# Nanobody Mutations at the Surface of EXLDI Protein

The target is EXLDI protein, and the binder is a nanobody, a single antibody domain. Residues are numbered sequentially along each chain.

Target sequence: MTYEEIKLSFLKGGIRSYKVFQGHKLYSHTVTSENNQRLISKRVYLTKKRHYVYYERTDVNWNYWDKGKEDSSFDPNQVEENNVFEIADDLKTFAKYLGKDIVEKLADKVQHGEIVEYLDI

Starting nanobody sequence: QVQLVESGGGLVQPGGSLRLSCVASGFTVRSYYMNWFRQAPGKEREFVAGVSRLGGNTYYADSVKGRFTVSRDDAKNTVYLQMNSLKPEDTGVYYCKRWRTKKLPSLWGQGTQVTVSS

No nanobody described here was made or tested in a laboratory; the structures and the effects on binding alike are computed predictions.

## Glycine in place of Ser52

The first candidate carried glycine in place of Ser52, in CDR2 of the binder. In the starting design, which was also the first working design, the serine side chain hydrogen-bonded to Arg16 on a target strand and Glu80 on a target helix. Glycine has no side chain with which to make such bonds.

The mutation is predicted to leave binding about the same, and the working design kept Ser52. Gly52 made no steady contact with the target. Nearby, binder Gly55 lost its backbone hydrogen bond to Tyr18 and binder Asn57 lost its bond to Glu80, while binder Leu54 gained packing against Leu11. That new hydrophobic contact may have offset part of the loss, though the contacts do not fully explain so even a result.

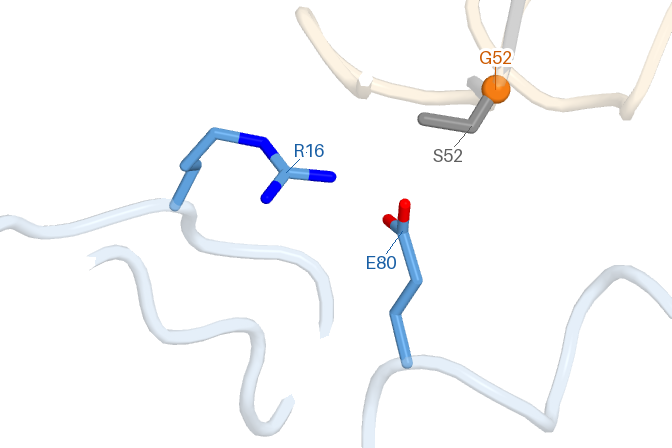
Glycine in place of Ser52, with the old side chain in gray, the new residue in orange and target residues Arg16 and Glu80 in blue. Each close-up shows one of several predicted models, with close polar atoms joined by dashes; a bond that most other predictions lack is treated as absent in the text.

## Tyrosine in place of Gly56

The next candidate put tyrosine in place of Gly56, also in CDR2. The glycine lay at the margin of the interface, making only slight contact with target Arg16. Tyrosine would add a large aromatic ring at a place that had held no side chain at all.

This mutation is predicted to impair binding greatly, so Gly56 stayed. The model did not settle on a dependable arrangement of the complex, and no new contacts can be read from it. The likely reason is size: the ring probably needs more room than this part of the interface offers.

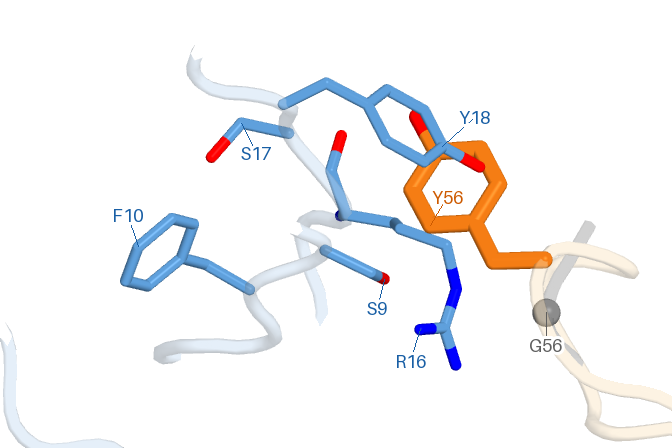
Tyrosine in place of Gly56, laid onto the earlier design's pose, with target residues Ser9, Phe10, Arg16, Ser17 and Tyr18.

## Asparagine in place of Lys97

Lys97 sits in CDR3, where its positive charge formed a salt bridge with the negative charge of target Glu70, a loop residue. The candidate replaced it with asparagine, which is polar but uncharged.

Binding is predicted to be greatly impaired, and the working design retained Lys97. The modelled position of this variant was too uncertain to give replacement contacts. Loss of the charge pairing with Glu70 is the plainest explanation, since asparagine can form hydrogen bonds but not a salt bridge.

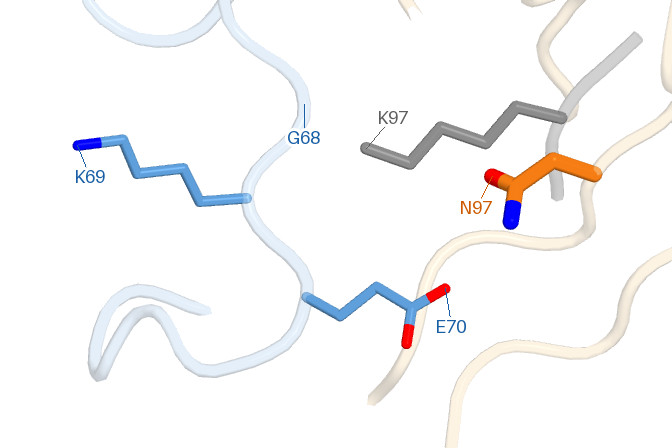
Asparagine in place of Lys97, with target residues Gly68, Lys69 and Glu70.

## Aspartate in place of Tyr33

In CDR1, Tyr33 packed against target Val60, Trp62 and Pro76. Its side chain also hydrogen-bonded to the backbone of Pro76 and to Glu80. The mutation was aspartate in place of Tyr33, exchanging a large aromatic side chain for a short, negatively charged one.

The candidate is predicted to impair binding, and Tyr33 was kept. No trustworthy set of contacts emerged for Asp33. A charged group is poorly suited to the hydrophobic surface formed by Val60, Trp62 and Pro76, which probably accounts for the loss.

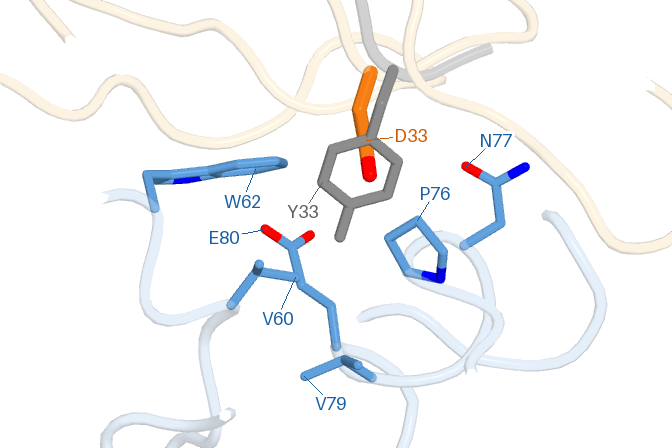
Aspartate in place of Tyr33, with target residues Val60, Trp62, Pro76, Asn77, Val79 and Glu80.

## Glutamate in place of Arg53

Arg53, in CDR2, had several roles. Its backbone hydrogen-bonded to target Arg16, while its side chain packed on Asn77 and bonded to both the side chain and the backbone of that residue. It also formed a salt bridge with Glu81 on the same target helix. Glutamate in place of Arg53 would reverse the charge.

The reversal is predicted to impair binding, so the working design was unchanged. The complex could not be modelled firmly enough to list what Glu53 touched. The probable cause is electrostatic: a negative side chain cannot form a salt bridge with Glu81 and would tend to repel it.

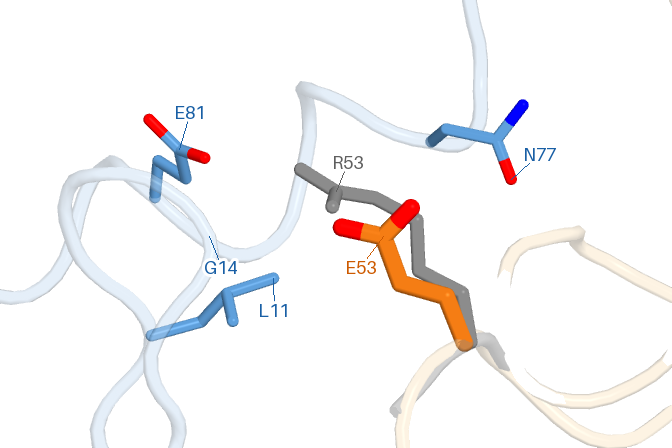
Glutamate in place of Arg53, with target residues Leu11, Gly14, Asn77 and Glu81.

## Tyrosine in place of Asn57

Asn57, another CDR2 residue, hydrogen-bonded through its side chain to target Glu80. The candidate carried tyrosine in place of Asn57, a larger side chain able both to pack and to hydrogen-bond.

The change is predicted to make little difference to binding, and Asn57 remained. Tyr57 turned to other partners, packing against Ser9 and Arg57 on the target strands and hydrogen-bonding to both. The tie to Glu80 was lost. One set of contacts seems to have been traded for another of similar worth.

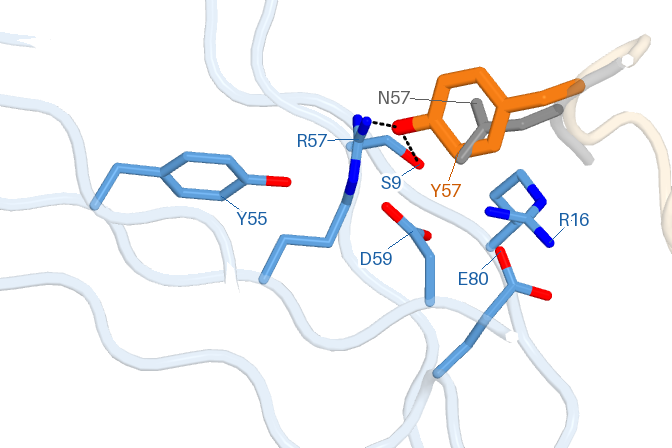
Tyrosine in place of Asn57, with target residues Ser9, Arg16, Tyr55, Arg57, Asp59 and Glu80.

## Tyrosine in place of Lys102

Lys102 lies in CDR3. Despite its length and charge, it made only marginal contact with target Asp75. The mutation was tyrosine in place of Lys102, giving up the positive charge for an aromatic ring.

The candidate is predicted to improve binding, and Tyr102 was carried into the working design. The new residue packed on Ser73, Asp75 and Gln78, and its backbone hydrogen-bonded to Asp75. Binder Trp99 also gained packing against Gly68. The broad ring probably helped by covering target surface that the lysine had left largely untouched.

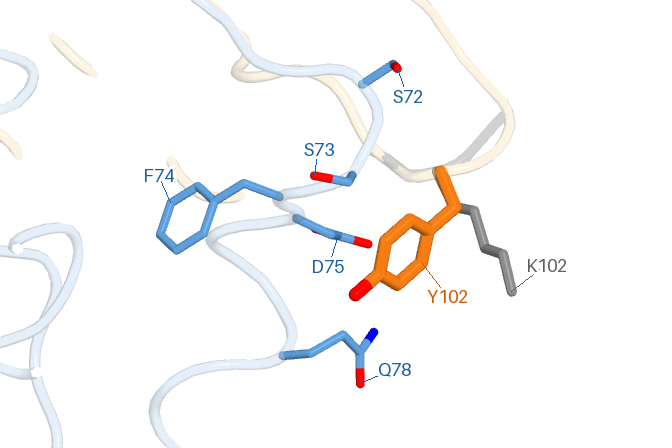
Tyrosine in place of Lys102, with target residues Ser72, Ser73, Phe74, Asp75 and Gln78.

## Glycine in place of Tyr33

The next candidate returned to CDR1 with glycine in place of Tyr33, now alongside Tyr102. In this working design, Tyr33 packed on Val60, Trp62 and Pro76. Its side chain hydrogen-bonded to Trp62 and its backbone to Asn77. Glycine would keep a backbone but remove the whole side chain.

Binding is predicted to be greatly impaired, and Tyr33 stayed in place. The model offered no reliable view of how this variant would sit on the target. Loss of hydrophobic packing is the likely reason, because glycine has nothing to set against Val60, Trp62 and Pro76.

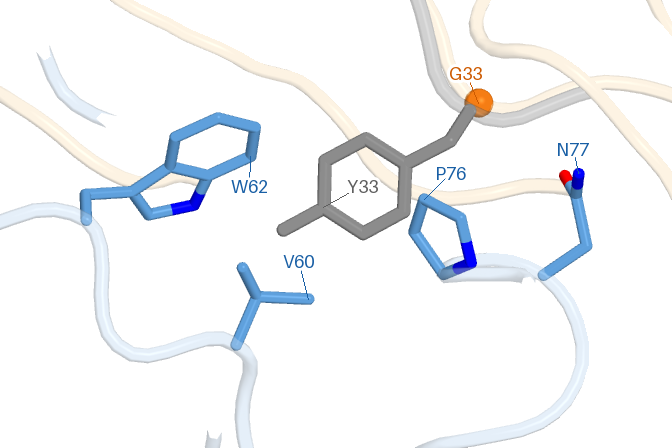
Glycine in place of Tyr33, laid onto the earlier design's pose, with target residues Val60, Trp62, Pro76 and Asn77.

## Valine in place of Ser106

Ser106, near the end of CDR3, hydrogen-bonded through its small side chain to target Glu70. The mutation was valine in place of Ser106, somewhat bulkier and unable to form that bond.

It is predicted to impair binding, and the working design kept Ser106. Val106 packed against Glu70, and binder Arg100 gained a side-chain hydrogen bond to the backbone of Ser72. However, Trp99 lost its packing on Gly68, and Tyr102 lost its packing on Ser73 and Asp75. The extra bulk may have disturbed the neighboring CDR3 contacts.

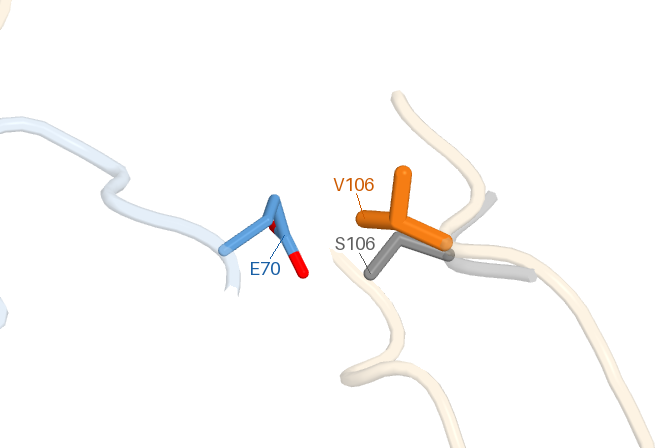
Valine in place of Ser106, with target residue Glu70.

## Isoleucine in place of Thr101

Thr101, beside Tyr102 in CDR3, made only slight contact with target Asp75 and Asn77. The candidate placed isoleucine in place of Thr101, replacing a small polar side chain with a larger, wholly hydrophobic one.

The mutation is predicted to impair binding, so Thr101 was retained. Ile101 did gain packing on Asn77, but Trp99 gave up its contact with Gly68 and Tyr102 its packing on Ser73 and Asp75. A hydrophobic side chain beside the polar Asn77 and Asp75 was probably a poor match.

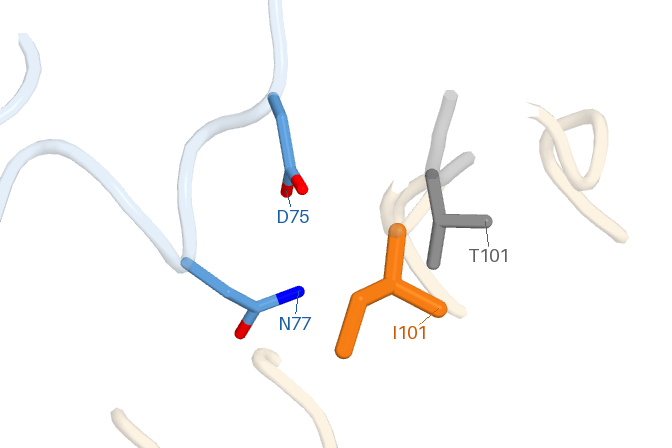
Isoleucine in place of Thr101, with target residues Asp75 and Asn77.

## Threonine in place of Arg53

At position 53 the next mutation was threonine in place of Arg53, short and uncharged. The arginine in the working design packed on Leu11 and Asn77, bonded through its side chain to the backbone of Asn77 and formed a salt bridge with Glu81. Its backbone hydrogen-bonded to Arg16.

This candidate too is predicted to impair binding, and Arg53 was kept. Thr53 preserved the backbone bond to Arg16 and some packing on Asn77, but not the salt bridge. Binder Leu54 gained packing on Ile15 while losing its own backbone bond to Arg16, and Trp99 lost contact with Gly68. The missing positive charge opposite Glu81 is the likeliest cause.

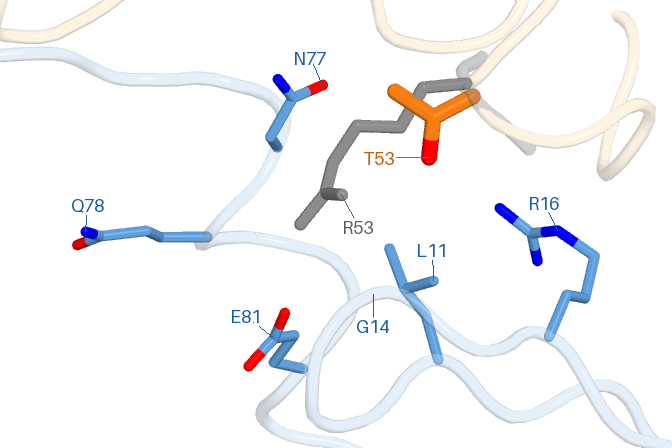
Threonine in place of Arg53, with target residues Leu11, Gly14, Arg16, Asn77, Gln78 and Glu81.

## Isoleucine in place of Ser106

Position 106 was tried again, with isoleucine in place of Ser106. The serine still hydrogen-bonded to target Glu70; isoleucine is larger than valine and equally unable to form such a bond.

Binding is predicted to be impaired, and the serine remained. Ile106 packed on Glu70, but binder Lys97 lost its salt bridge with that same residue, and Trp99 lost its packing on Gly68. The side chain may simply have been too bulky to sit beside Glu70 without disturbing its neighbors.

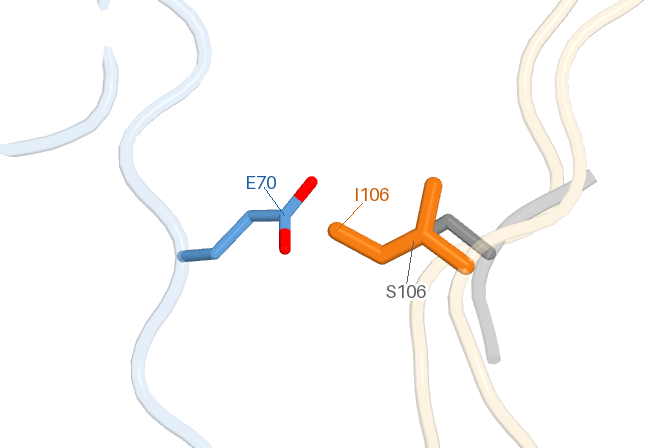
Isoleucine in place of Ser106, with target residue Glu70.

## Tyrosine in place of Ser106

Tyrosine in place of Ser106 offered a different combination: much more bulk than serine, but with a hydroxyl group that could still hydrogen-bond. The residue it replaced held its bond to target Glu70.

The candidate is predicted to impair binding greatly, and Ser106 was kept. Tyr106 packed on Glu70 and its side chain bonded to the backbone of Asp71, while Trp99 gained packing on Phe74. Against these gains, Lys97 lost its salt bridge with Glu70, Tyr33 its backbone bond to Asn77, and Trp99 its contact with Gly68. Size again appears to be the problem, since the new polar contact did not rescue the design.

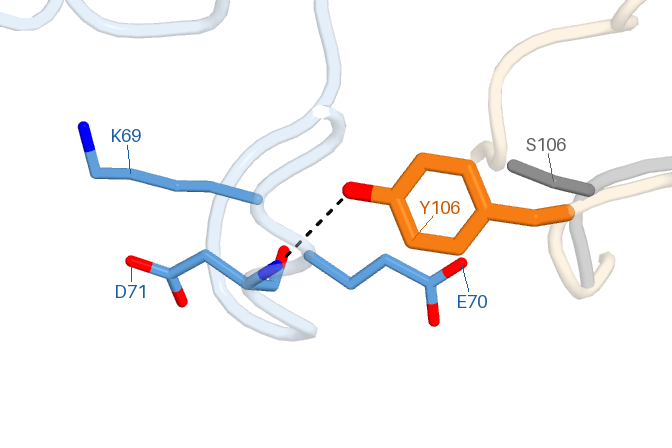
Tyrosine in place of Ser106, with target residues Lys69, Glu70 and Asp71.

## Serine in place of Lys97

Lys97 still formed its salt bridge with target Glu70 in the working design. The mutation was serine in place of Lys97, a much shorter side chain that is polar but neutral.

It is predicted to impair binding greatly, so Lys97 was not replaced. The variant's placement was too poorly determined to show any new partners. Serine, like asparagine, lacks the positive charge needed to pair with Glu70, and that is the probable reason.

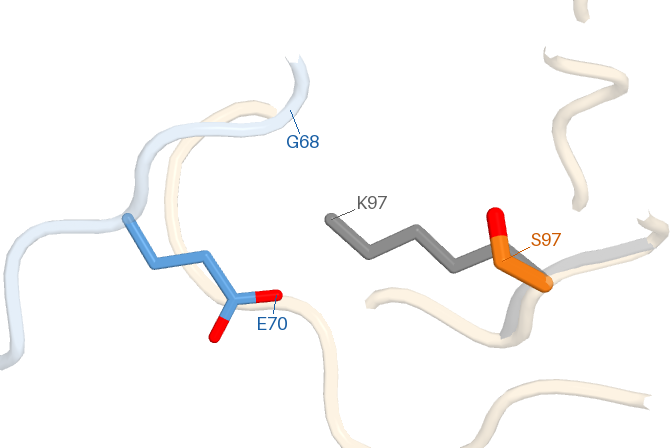
Serine in place of Lys97, laid onto the earlier design's pose, with target residues Gly68 and Glu70.

## Leucine in place of Tyr33

In this candidate leucine stood in place of Tyr33. The tyrosine packed on target Val60, Trp62 and Pro76, with a side-chain hydrogen bond to Trp62 and a backbone bond to Asn77. Leucine is smaller and cannot form the side-chain bond, but it is fully hydrophobic.

The mutation is predicted to improve binding, and Leu33 joined Tyr102 in the working design. It kept the packing on Trp62 and Pro76 and the backbone bond to Asn77, though contact with Val60 was lost. Binder Arg100 gained a backbone hydrogen bond to Asn77. A compact hydrophobic side chain seems well suited to the surface of Trp62 and Pro76.

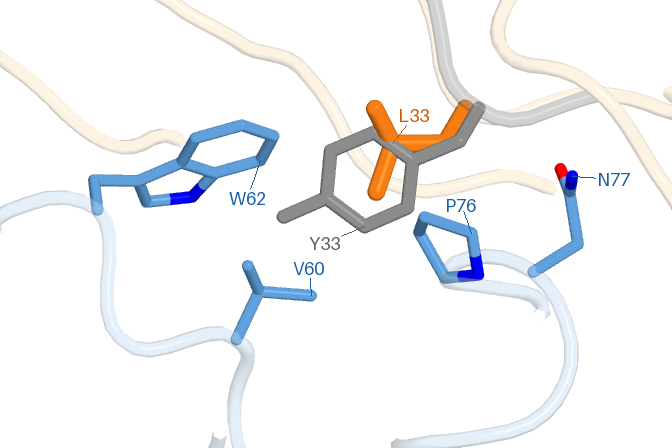
Leucine in place of Tyr33, with target residues Val60, Trp62, Pro76 and Asn77.

## Serine in place of Leu54

Leu54, in CDR2, packed on target Gly14 and hydrogen-bonded through its backbone to Arg16. The candidate had serine in place of Leu54, exchanging a hydrophobic side chain for a small polar one.

Binding is predicted to be greatly impaired, and the working design kept Leu54. Ser54 was not short of partners: its side chain hydrogen-bonded to Arg57 and Glu80, and its backbone to Glu80. Even so, the packing on Gly14 and the backbone bond to Arg16 were gone. The new polar bonds apparently did not make up for the lost hydrophobic contact.

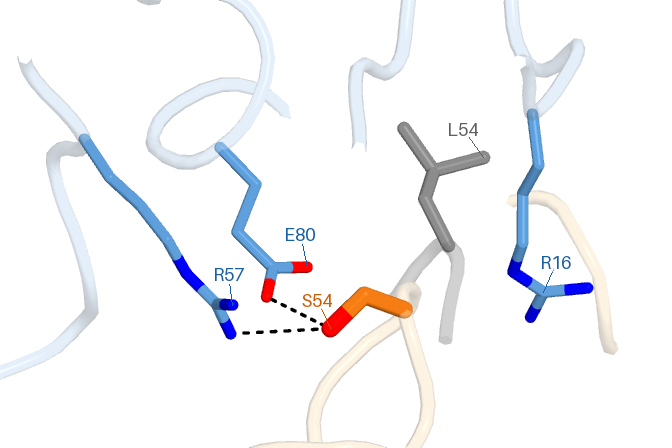
Serine in place of Leu54, with the old binder laid onto the new pose and target residues Arg16, Arg57 and Glu80.

## Lysine in place of Ser106

The next mutation was lysine in place of Ser106. The serine bonded to target Glu70, and a positively charged side chain there could in principle attract that negative residue.

The candidate is nevertheless predicted to impair binding greatly, and Ser106 stayed. The modelled complex was too unsure to reveal where Lys106 would go. Opposite charge alone was evidently not enough in the prediction; the length and bulk of lysine may have outweighed it.

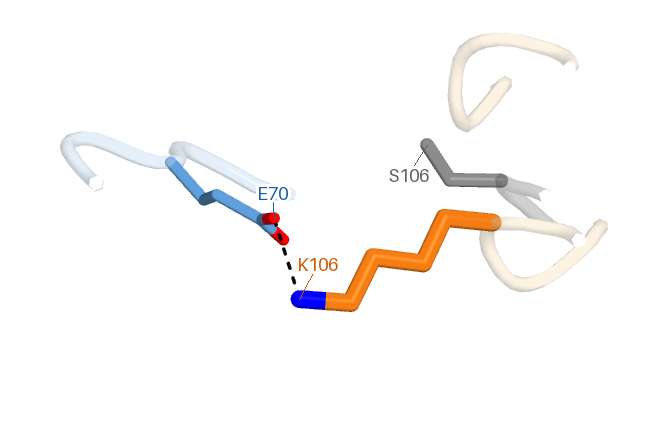
Lysine in place of Ser106, with target residue Glu70.

## Glycine in place of Ser106

Glycine in place of Ser106 went the other way in size, removing the side chain and with it the hydrogen bond to target Glu70.

This mutation is predicted to improve binding, and Gly106 was carried forward with Tyr102 and Leu33. Gly106 itself scarcely met Glu70, but its neighbors did more: Lys97 gained packing on Glu70, Arg100 gained a backbone hydrogen bond to it, and Trp108 packed on Gly68. With no side chain at position 106, the surrounding residues may have been freer to approach the target.

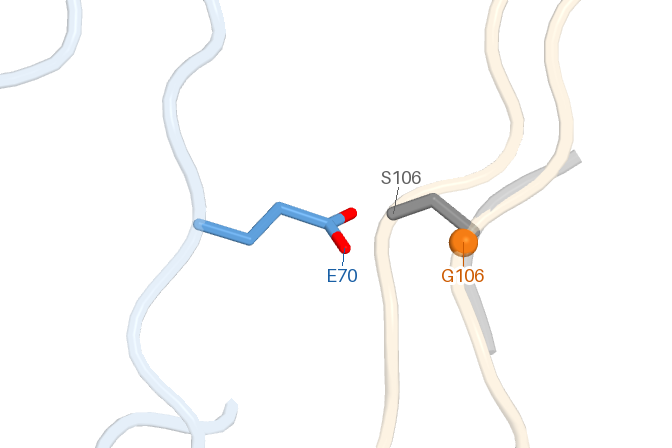
Glycine in place of Ser106, with target residue Glu70.

## Aspartate in place of Gly106

The last candidate put aspartate in place of Gly106, whose contact with target Glu70 was minimal. Aspartate would restore a side chain and bring a negative charge.

It is predicted to impair binding greatly, and Gly106 was retained. No dependable contacts could be assigned to Asp106. Repulsion between its negative charge and that of Glu70 is the likely cause, with the added bulk perhaps contributing.

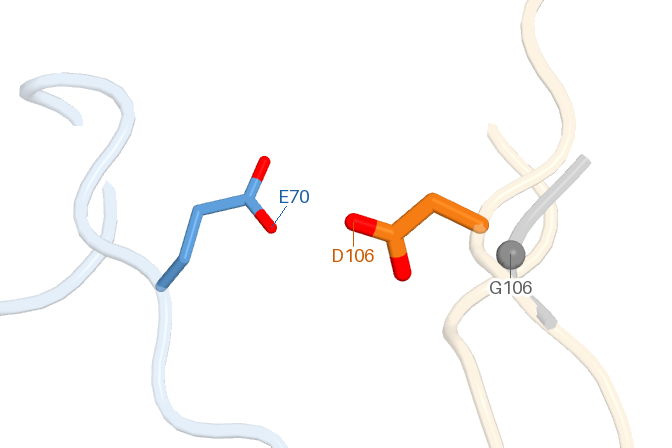
Aspartate in place of Gly106, with target residue Glu70.

## The final design

The best design overall was the working design carrying Leu33, Tyr102 and Gly106. Compared with the starting nanobody, it is predicted to improve binding greatly.

Final nanobody sequence: QVQLVESGGGLVQPGGSLRLSCVASGFTVRSYLMNWFRQAPGKEREFVAGVSRLGGNTYYADSVKGRFTVSRDDAKNTVYLQMNSLKPEDTGVYYCKRWRTYKLPGLWGQGTQVTVSS

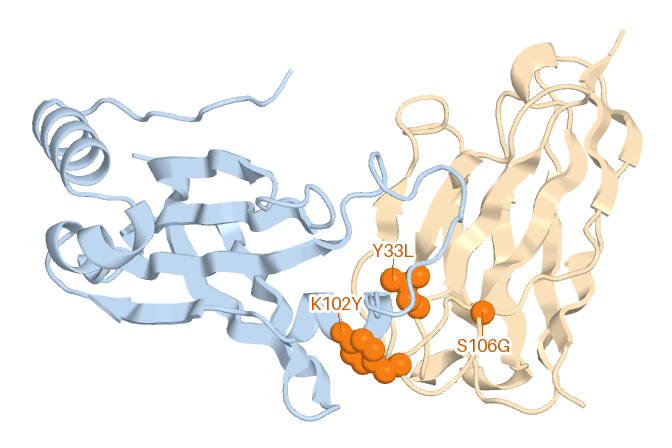
The whole final complex, with the target in pale blue, the binder in pale orange and the side chains that differ from the start shown as orange spheres.

## What this target favors in a binder

The predictions favor a binder that matches two kinds of surface: a hydrophobic patch around target Trp62 and Pro76, and a set of acidic residues that includes Glu70 and Glu81.

Position 33 faces the hydrophobic patch. Leucine was favored over tyrosine there, while aspartate and glycine were both disfavored. A compact hydrophobic side chain is the best choice supported by these candidates; a charge or an empty position is best avoided. Position 54 also favors a hydrophobic residue, since serine fared much worse than leucine despite forming new hydrogen bonds.

Two positions call for positive charge. Lys97 pairs with Glu70, and neither asparagine nor serine could replace it. Arg53 pairs with Glu81, and both glutamate and threonine were predicted to be worse. Neutral polar residues are poor substitutes at either site.

Position 102 favors tyrosine over lysine, probably because an aromatic ring covers more of the loop around Ser73 and Asp75. Beside it, Thr101 is better left alone than changed to isoleucine.

Position 106 favors having no side chain. Glycine was preferred to serine, while valine, isoleucine, tyrosine and lysine were all worse than serine, and aspartate was much worse than glycine. A lost hydrogen bond can evidently be affordable when neighboring residues gain contacts. Position 56 likewise favors glycine over tyrosine, although only that one replacement was tried.

Positions 52 and 57 look more tolerant: glycine at the first and tyrosine at the second made little predicted difference. Both were tested only in the starting design, so that tolerance may not carry over to the final one.